Q: What is the target, and where does the antibody sit on it?

A: It is the UPF0125 protein DZC52_14130 from Pseudomonadota. The site spans a short helix, a strand edge and neighbouring loops.

Q: The target sequence is: MAAERIAIEVAAALPGRQVVVPLEVPRGTTLAQAVVLADLPAKLPGLEVDENRLGVFGTRRRPDEAVAEGDRVEVYRPLTADPKEVRRQLAELARARKGKG

The starting antibody Fv is: VH: EVQLQESGPSLVKPSQTLSLTCSVTGDSITSGNWSWIRKFPGNKLEYMGYISSDGDTYYHPSLKSRISITRDTSKNQHYLQLSSVTTEDTATYYCANGELDYWGEGTLVTVSA VL: DIVLTQSPATLSVTPGDSVSLSCRASQSVEKLLHWYQQKSHESPRLLIKYMSTRASGIPSRFSGSGSGTDFTLSINSVETEDFGMYFCQQSLEQPYTFGGGTKLEIK

Computed backbone of the complex, before any changes:
Amino acid sequence: MAAERIAIEVAAALPGRQVVVPLEVPRGTTLAQAVVLADLPAKLPGLEVDENRLGVFGTRRRPDEAVAEGDRVEVYRPLTADPKEVRRQLAELARARKGKG
Amino acid sequence: EVQLQESGPSLVKPSQTLSLTCSVTGDSITSGNWSWIRKFPGNKLEYMGYISSDGDTYYHPSLKSRISITRDTSKNQHYLQLSSVTTEDTATYYCANGELDYWGEGTLVTVSA
Amino acid sequence: DIVLTQSPATLSVTPGDSVSLSCRASQSVEKLLHWYQQKSHESPRLLIKYMSTRASGIPSRFSGSGSGTDFTLSINSVETEDFGMYFCQQSLEQPYTFGGGTKLEIK
Repeated sequence: MAAERIAIEVAAALPGRQVVVPLEVPRGTTLAQAVVLADLPAKLPGLEVDENRLGVFGTRRRPDEAVAEGDRVEVYRPLTADPKEVRRQLAELARARKGKG
Repeated sequence: EVQLQESGPSLVKPSQTLSLTCSVTGDSITSGNWSWIRKFPGNKLEYMGYISSDGDTYYHPSLKSRISITRDTSKNQHYLQLSSVTTEDTATYYCANGELDYWGEGTLVTVSA
Repeated sequence: DIVLTQSPATLSVTPGDSVSLSCRASQSVEKLLHWYQQKSHESPRLLIKYMSTRASGIPSRFSGSGSGTDFTLSINSVETEDFGMYFCQQSLEQPYTFGGGTKLEIK
């Protein structure tokens, strides 16, 4: 009856601030569900979460896609569709992933 | 806009296999999860399972020995098969996307001798 | 399985009334609680996702609130098109489960 549980992380950043939230979630949990479970507004005040701006390891993913063991779900800021700005956000999240300040 | 449509027989005899097709337009079934839900007489809804973007499946434990969800990505369709049906499987069957915000019209399947 | 209990089973109101529908979960579902409307001969329509976020195109008279195990769908000033069945659904864990429903009917 019990679903297999998997380990993931949810990460978000603002200028000069970042958070990585480790979670254990049931298999089949979606990106959108994982982000809600991470409770990011409480951990990173001022962050706007839009389920249409989510990804894994720098790749945009749909909110209803299932996460996999070891995924880091990334919440992107509400920016323009400027590719240069998206690359900058990904660089910030990559630094948070590696644990360097 | 995503649209889903169920199709298949409306009458199935006990012990046979119920087979339904969900046709999806406006989205690719290789993105996101795709679900089957049924509604019994008396307004009880039951989540039956899903097929994921990469083809992995989840099945409700009570159905696990009898259910199969498959897909044909070239037709953008996914399928429900439920074997060894009884009159207790009489329900309206829906397909839906993974967030359950787009549903098909539903198809009533009656299991009767 | 997580059991969702909806109350009341039936709620009879006059258009213009404001109402609250209750959903209680057998264990915390965090904020992963969603509300659907289903009218006769129609498919369920998502109203509220993740406790309090209105789905696209849903009128502002619908709102959701709650915490963990106790959830409320509120309809401010019921309109004639609002009559029908309302279901809550949790997505914290599989199998996803639905409440037994509340019928909103004209008095």

How should the results be read?

A: Every structure, gain, loss and neutral effect here is a computational estimate, not a measurement. HC and LC denote the antibody's heavy and light chains, each numbered sequentially. Each mutant is built on and compared with the incumbent, the best design so far.

Q: What does HC G98N do?

A: The modelled interface deteriorates. This CDR-H3 glycine has no steady target contact, and the mutant has no reliable pose. The loop may need glycine's small size or backbone freedom.

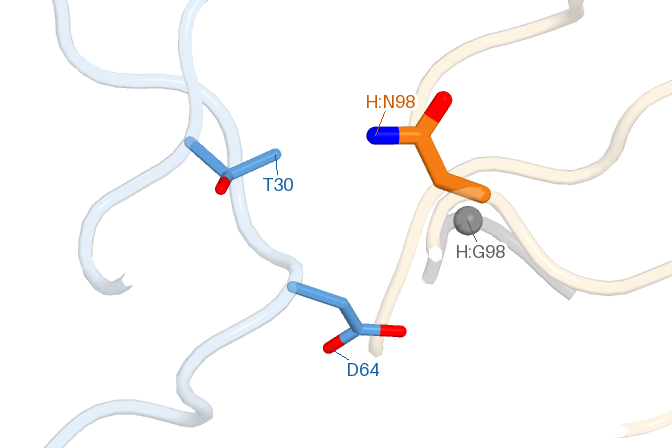
HC G98N near target T30 and D64, with old side chains gray, new ones orange and target residues blue. Each close-up shows one of several predicted models, with close polar atoms joined by dashes; the text follows the consensus of the predictions, so the two can differ.

Q: What about LC K31Y with LC L32I?

A: The pair is predicted to be very damaging. In CDR-L1, K31 grazes target V36 and D39, while L32 packs against Q33, V36 and L37 on the target helix. The mutant cannot be placed confidently; either the lost charge or isoleucine's different branching could be responsible.

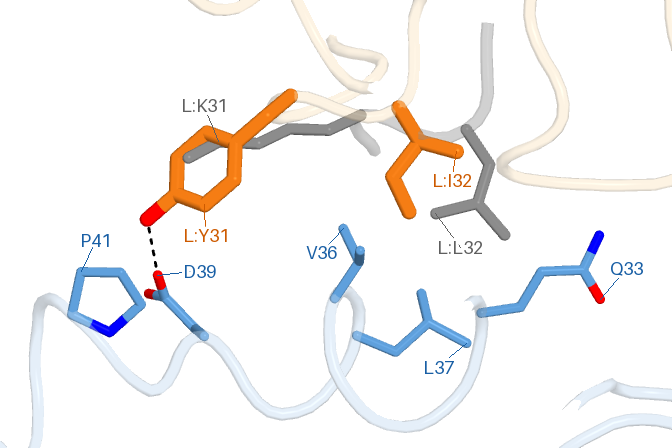
LC K31Y and L32I beside target Q33, V36, L37 and D39.

Q: And HC D27Y with HC G32D?

A: By the model, this mutant is far less likely to bind, and its pose is uncertain. These CDR-H1 substitutions remove D27's salt bridge to target R62 and put an acid where G32 brushes target D64 and E65, plausibly inviting repulsion.

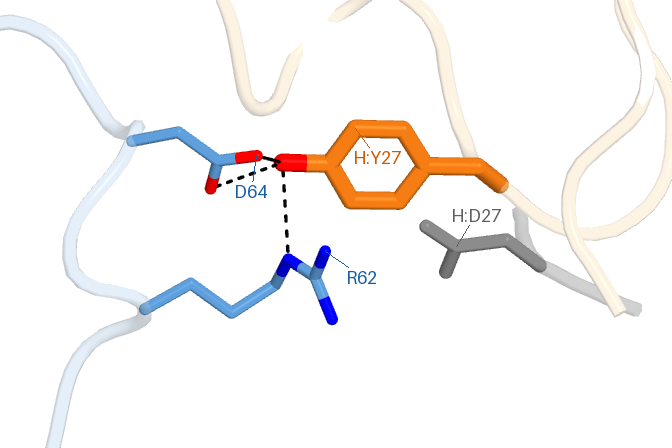
HC D27Y with target R62 and D64.

Q: How do HC G98K and LC L32V fare?

A: The modelled interface deteriorates sharply, leaving no dependable pose. Lysine adds bulk to CDR-H3, and valine may be too short for leucine's helix contacts. Their effects cannot be separated.

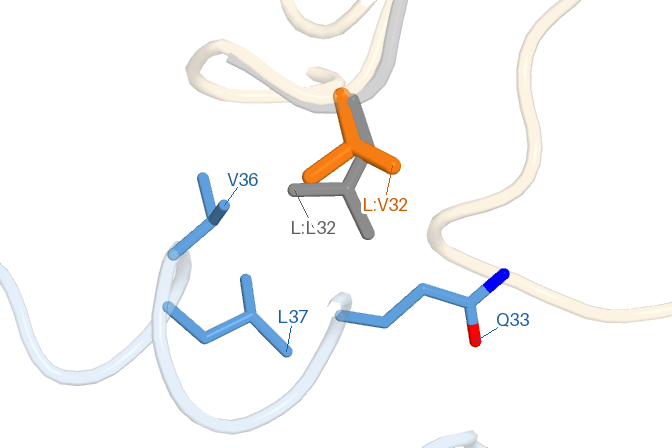
LC L32V laid onto the incumbent's pose, with target Q33, V36 and L37.

Q: What happens with LC L32R alone?

A: It is predicted to weaken binding greatly. No trustworthy pose emerges, but leucine's partners suggest a reason: target V36 and L37 form a hydrophobic patch, a poor setting for a charge.

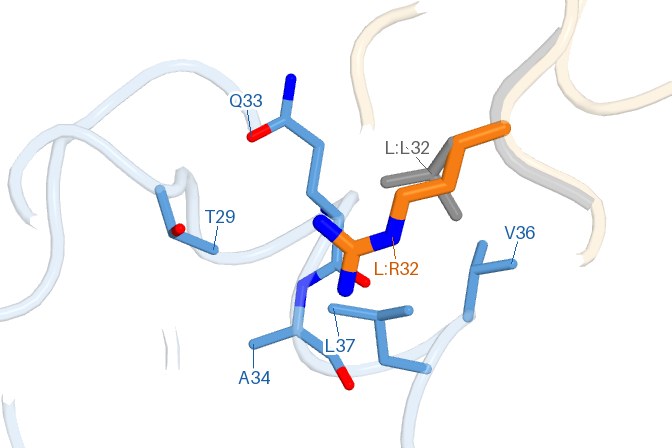
LC L32R laid onto the incumbent's pose, near target Q33, V36 and L37.

Q: What about LC S91D with LC Y96D?

A: The mutant is less likely to bind, by the model. Both original CDR-L3 residues hydrogen-bond to target Q33. The new arrangement is unresolved, though two nearby carboxylates could be costly to bury around that glutamine.

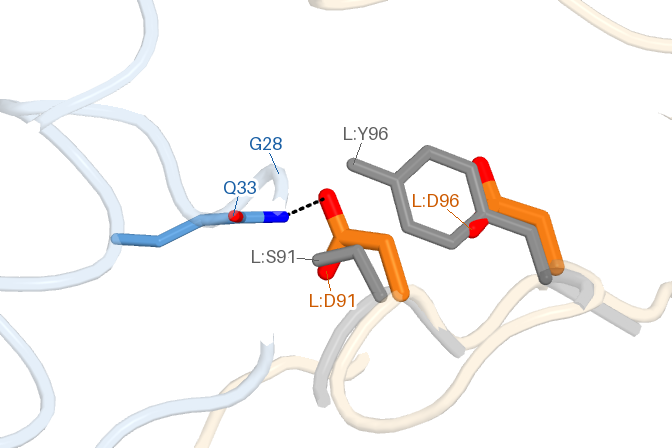
LC S91D and Y96D with target G28 and Q33.

Q: And LC Y50L?

A: This is predicted to be severely damaging. The CDR-L2 tyrosine lies against target A32, Q33 and V36, whereas leucine yields no confident placement. A flat ring probably covers this surface better than a branched chain.

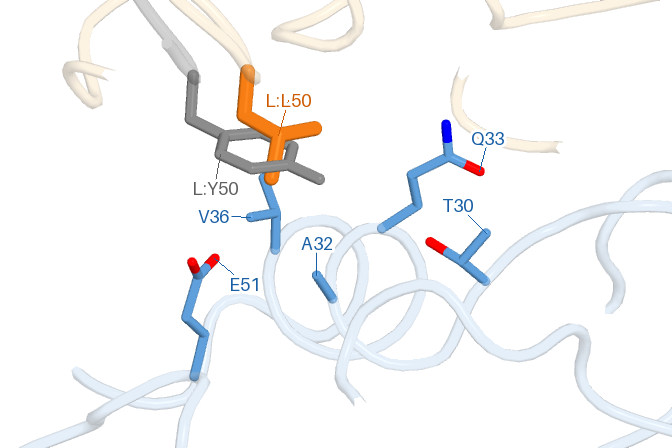
LC Y50L beside target A32, Q33 and V36.

Q: What do HC S31I and LC K49M do?

A: Together they are predicted to weaken binding considerably, and the pose becomes unreliable. HC S31 only skims target R62, but LC K49, a framework residue, forms a salt bridge with target E51. Methionine cannot supply that charge, a plausible but unisolated cause.

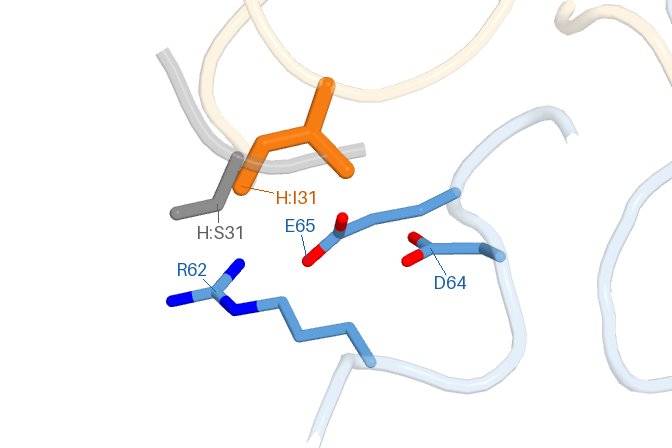
HC S31I near target R62, D64 and E65.

Q: What about HC E99L?

A: The modelled interface improves, and this mutant becomes the incumbent. The CDR-H3 glutamate packs against target D64 and sits near the like-charged E51. Leucine packs against both P63 and D64, so it probably helps by replacing an awkward charge with nonpolar contact.

Elsewhere, LC Y50 trades its packing on target A32 and Q33 for a hydrogen bond to E51, and LC S91 gains a backbone hydrogen bond to Q33. HC D101, however, now brings its own negative charge near target E51.

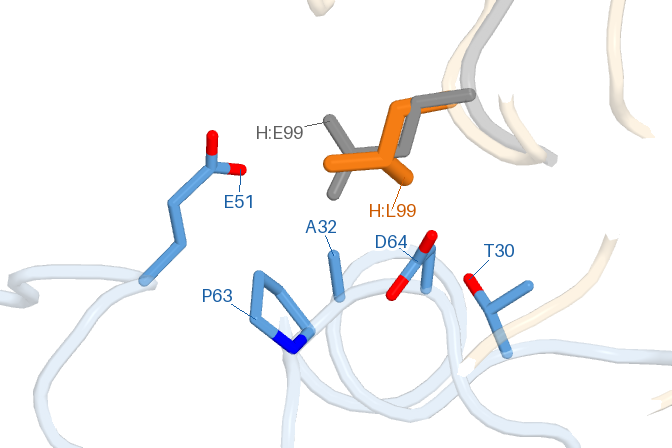
HC E99L with target E51, P63 and D64.

Q: And HC S28F with LC Y96L?

A: The modelled interface deteriorates badly, with no credible pose. Phenylalanine adds bulk where HC S28 lightly touches target R62, and leucine cannot make LC Y96's hydrogen bond to target Q33. Either could matter.

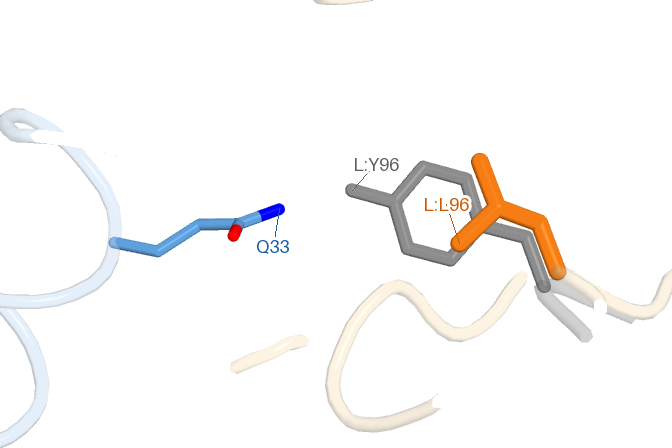
LC Y96L beside target Q33.

Q: How do HC S31E and HC L99M fare?

A: The pair is predicted to be advantageous, and both substitutions carry forward. S31 by now packs against target R62; glutamate keeps that contact and adds a salt bridge. Methionine retains leucine's packing on target P63 and D64. HC N33 also gains a hydrogen bond to the target D64 backbone, and HC D101 is no longer close to target E51. The salt bridge is an attractive explanation, but neither substitution is tested alone.

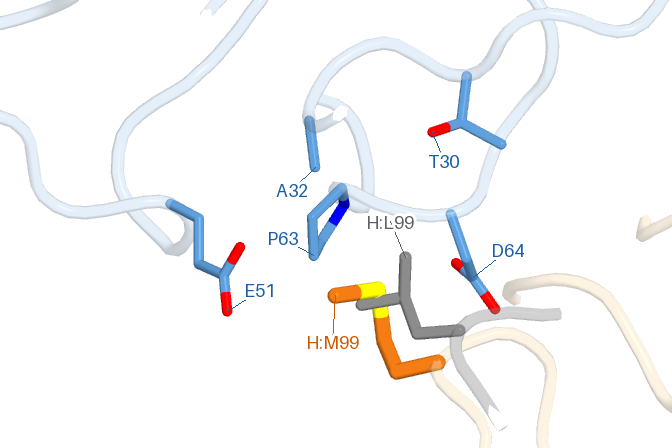
HC L99M with target E51, P63 and D64.

Q: What about HC N33A with LC Q94H?

A: This mutant is more likely to bind, by the model, and becomes the incumbent. Alanine gives up asparagine's hydrogen bond to the target D64 backbone but keeps the one from its own backbone to D64. In CDR-L3, histidine just reaches target G28, where glutamine has no steady contact. These contacts do not explain the gain.

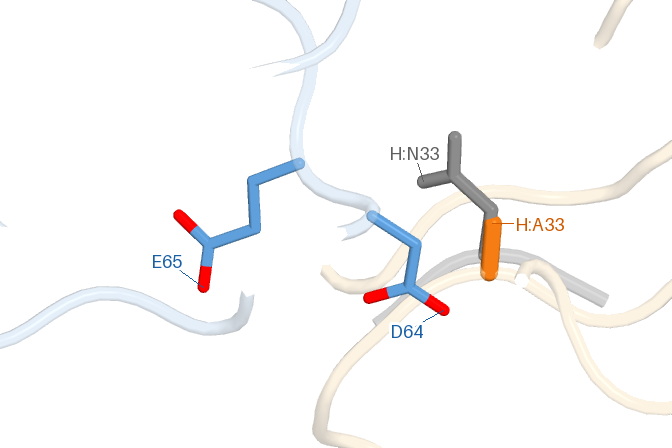
HC N33A near target D64 and E65.

Q: And HC D27Y with LC L92N?

A: The combination is predicted to be highly damaging. Tyrosine loses the salt bridge to target R62 and finds no steady replacement, while LC position 92 brushes target P26 and L37 with either side chain. HC E31 gains a backbone hydrogen bond to R62, but HC G98 loses the one it now makes to target D64. Both D27Y mutants fare badly, suggesting the acid matters, although each carries a second substitution.

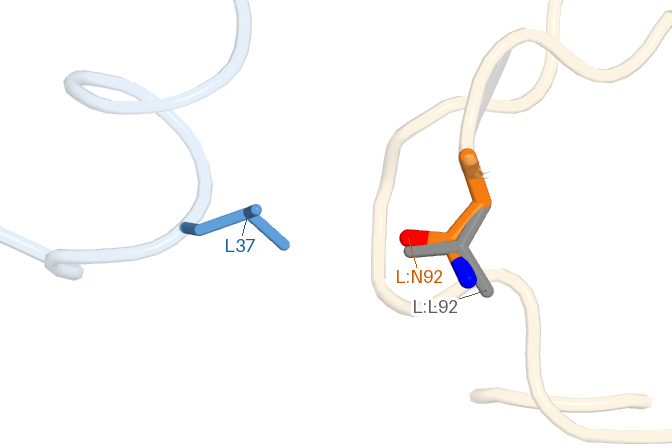
LC L92N beside target L37.

Q: What do HC G98V and LC H94F do?

A: They are predicted to weaken binding. Valine only grazes target D64, without glycine's backbone hydrogen bond. Phenylalanine loses the light touch on target G28, and LC E93 stops packing against target P26. New contacts apparently fail to compensate: HC E31 and HC Y50 hydrogen-bond to target R62 and G28 respectively, and HC Y58 packs against target R27.

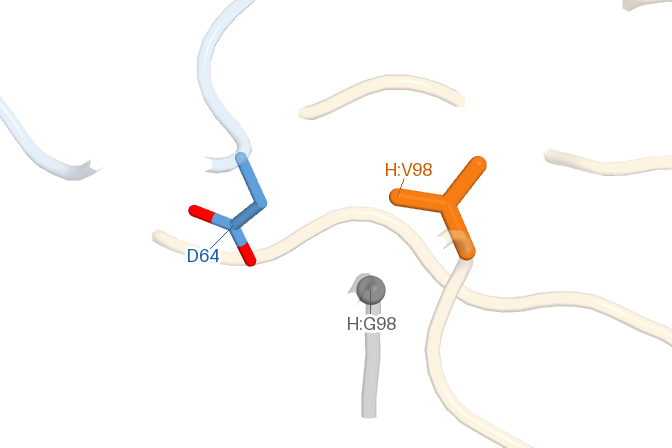
HC G98V with target D64.

Q: What happens with LC K49D?

A: The modelled interface deteriorates steeply. The salt bridge to target E51 becomes an encounter between like charges, and LC Y50 loses its hydrogen bond to E51 too. This single substitution supports a preference for positive charge here.

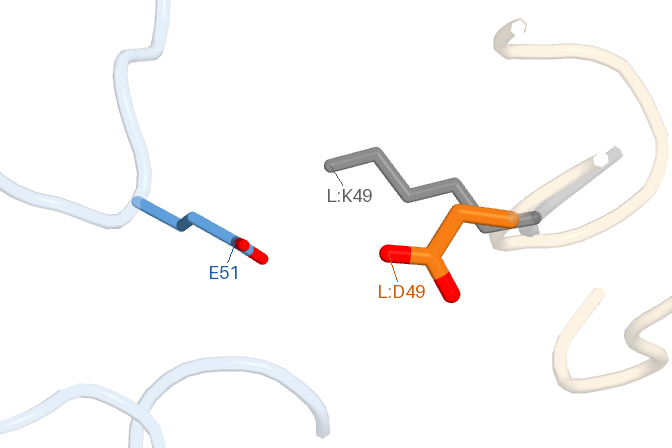
LC K49D facing target E51.

Q: And HC G98H?

A: By the model, binding becomes much less likely. Histidine packs against target D64 but forfeits the backbone hydrogen bond, despite HC E31 gaining one to target R62. Every mutant replacing this glycine falls behind, consistent with a loop that has little room for a side chain.

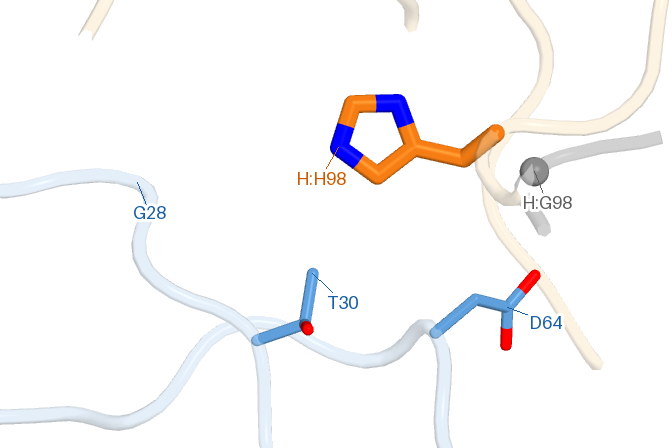
HC G98H near target G28, T30 and D64.

Q: What about HC S53H with HC M99H?

A: The pair is predicted to be tolerated, with no clear gain, so the incumbent stays. In CDR-H2, H53 packs against target E65, which serine hardly reaches. H99 keeps the P63 and D64 contacts and adds packing and a hydrogen bond with target T30, while the HC G32 backbone bonds to E65. Possibly offsetting this, HC D101 again approaches target E51, and LC Y50 loses its bond to E51.

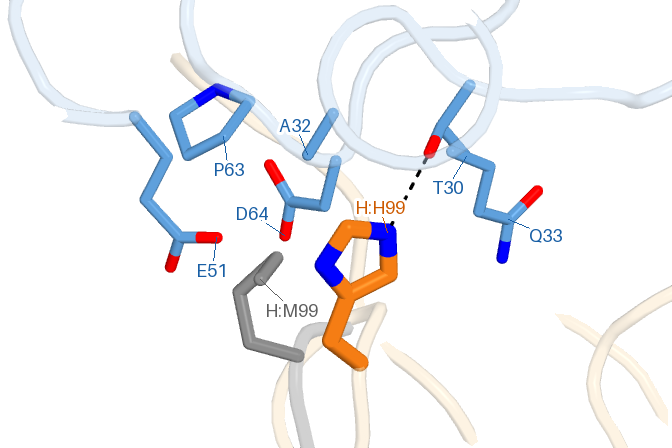
HC M99H with target T30, E51, P63 and D64.

Q: And LC Y50F?

A: The modelled interface is essentially unchanged, and the incumbent keeps its tyrosine. Phenylalanine loses the hydrogen bond to target E51 but packs against A32 and Q33 as well as V36. Set beside the earlier leucine result, this suggests the ring matters more than the hydroxyl.

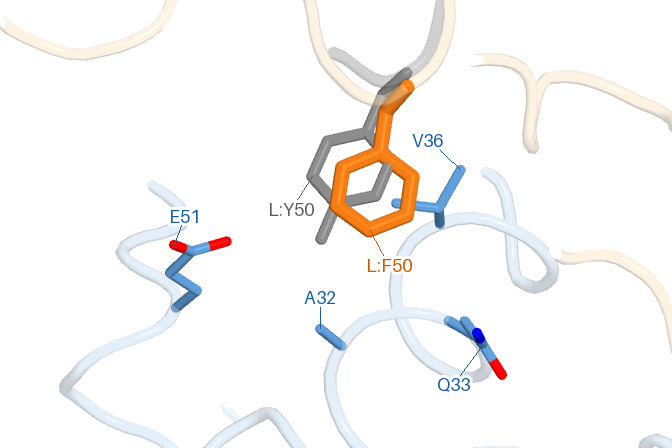
LC Y50F with target A32, Q33, V36 and E51.

Q: Which design comes out best overall?

A: The one carrying HC S31E, HC N33A, HC E99M and LC Q94H. Its modelled interface is confident and much improved over the start.

Its sequence is: VH: EVQLQESGPSLVKPSQTLSLTCSVTGDSITEGAWSWIRKFPGNKLEYMGYISSDGDTYYHPSLKSRISITRDTSKNQHYLQLSSVTTEDTATYYCANGMLDYWGEGTLVTVSA VL: DIVLTQSPATLSVTPGDSVSLSCRASQSVEKLLHWYQQKSHESPRLLIKYMSTRASGIPSRFSGSGSGTDFTLSINSVETEDFGMYFCQQSLEHPYTFGGGTKLEIK

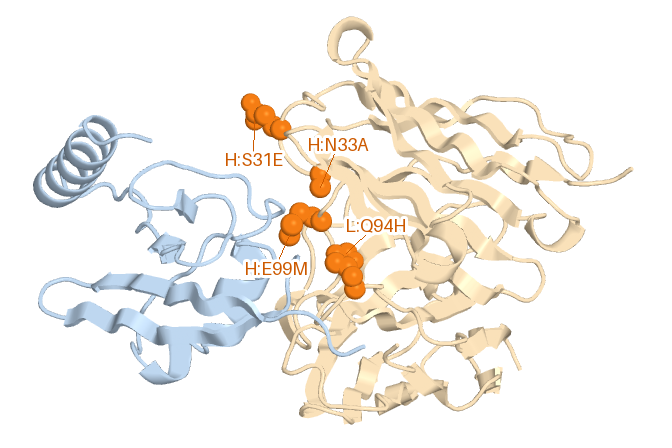
The final complex, with the target pale blue, the binder pale orange and side chains that differ from the start as orange spheres.

Q: What does this target want from a binder?

A: On the target helix, the predictions favor leucine at LC 32 against V36 and L37, an aromatic ring at LC 50, and hydrogen bonds from LC S91 and Y96 to Q33. Around it they favor complementary charges, most clearly LC K49 opposite target E51. The best model also pairs HC D27 and E31 with target R62, and LC K31 with target D39, though those roles are not isolated.

At target P63 and D64, they favor glycine at HC 98, backbone hydrogen bonds from HC 33 and 98, and an uncharged side chain such as leucine or methionine at HC 99. They argue against acids at HC 99 or LC 49, arginine at LC 32, leucine at LC 50 and added bulk at HC 98.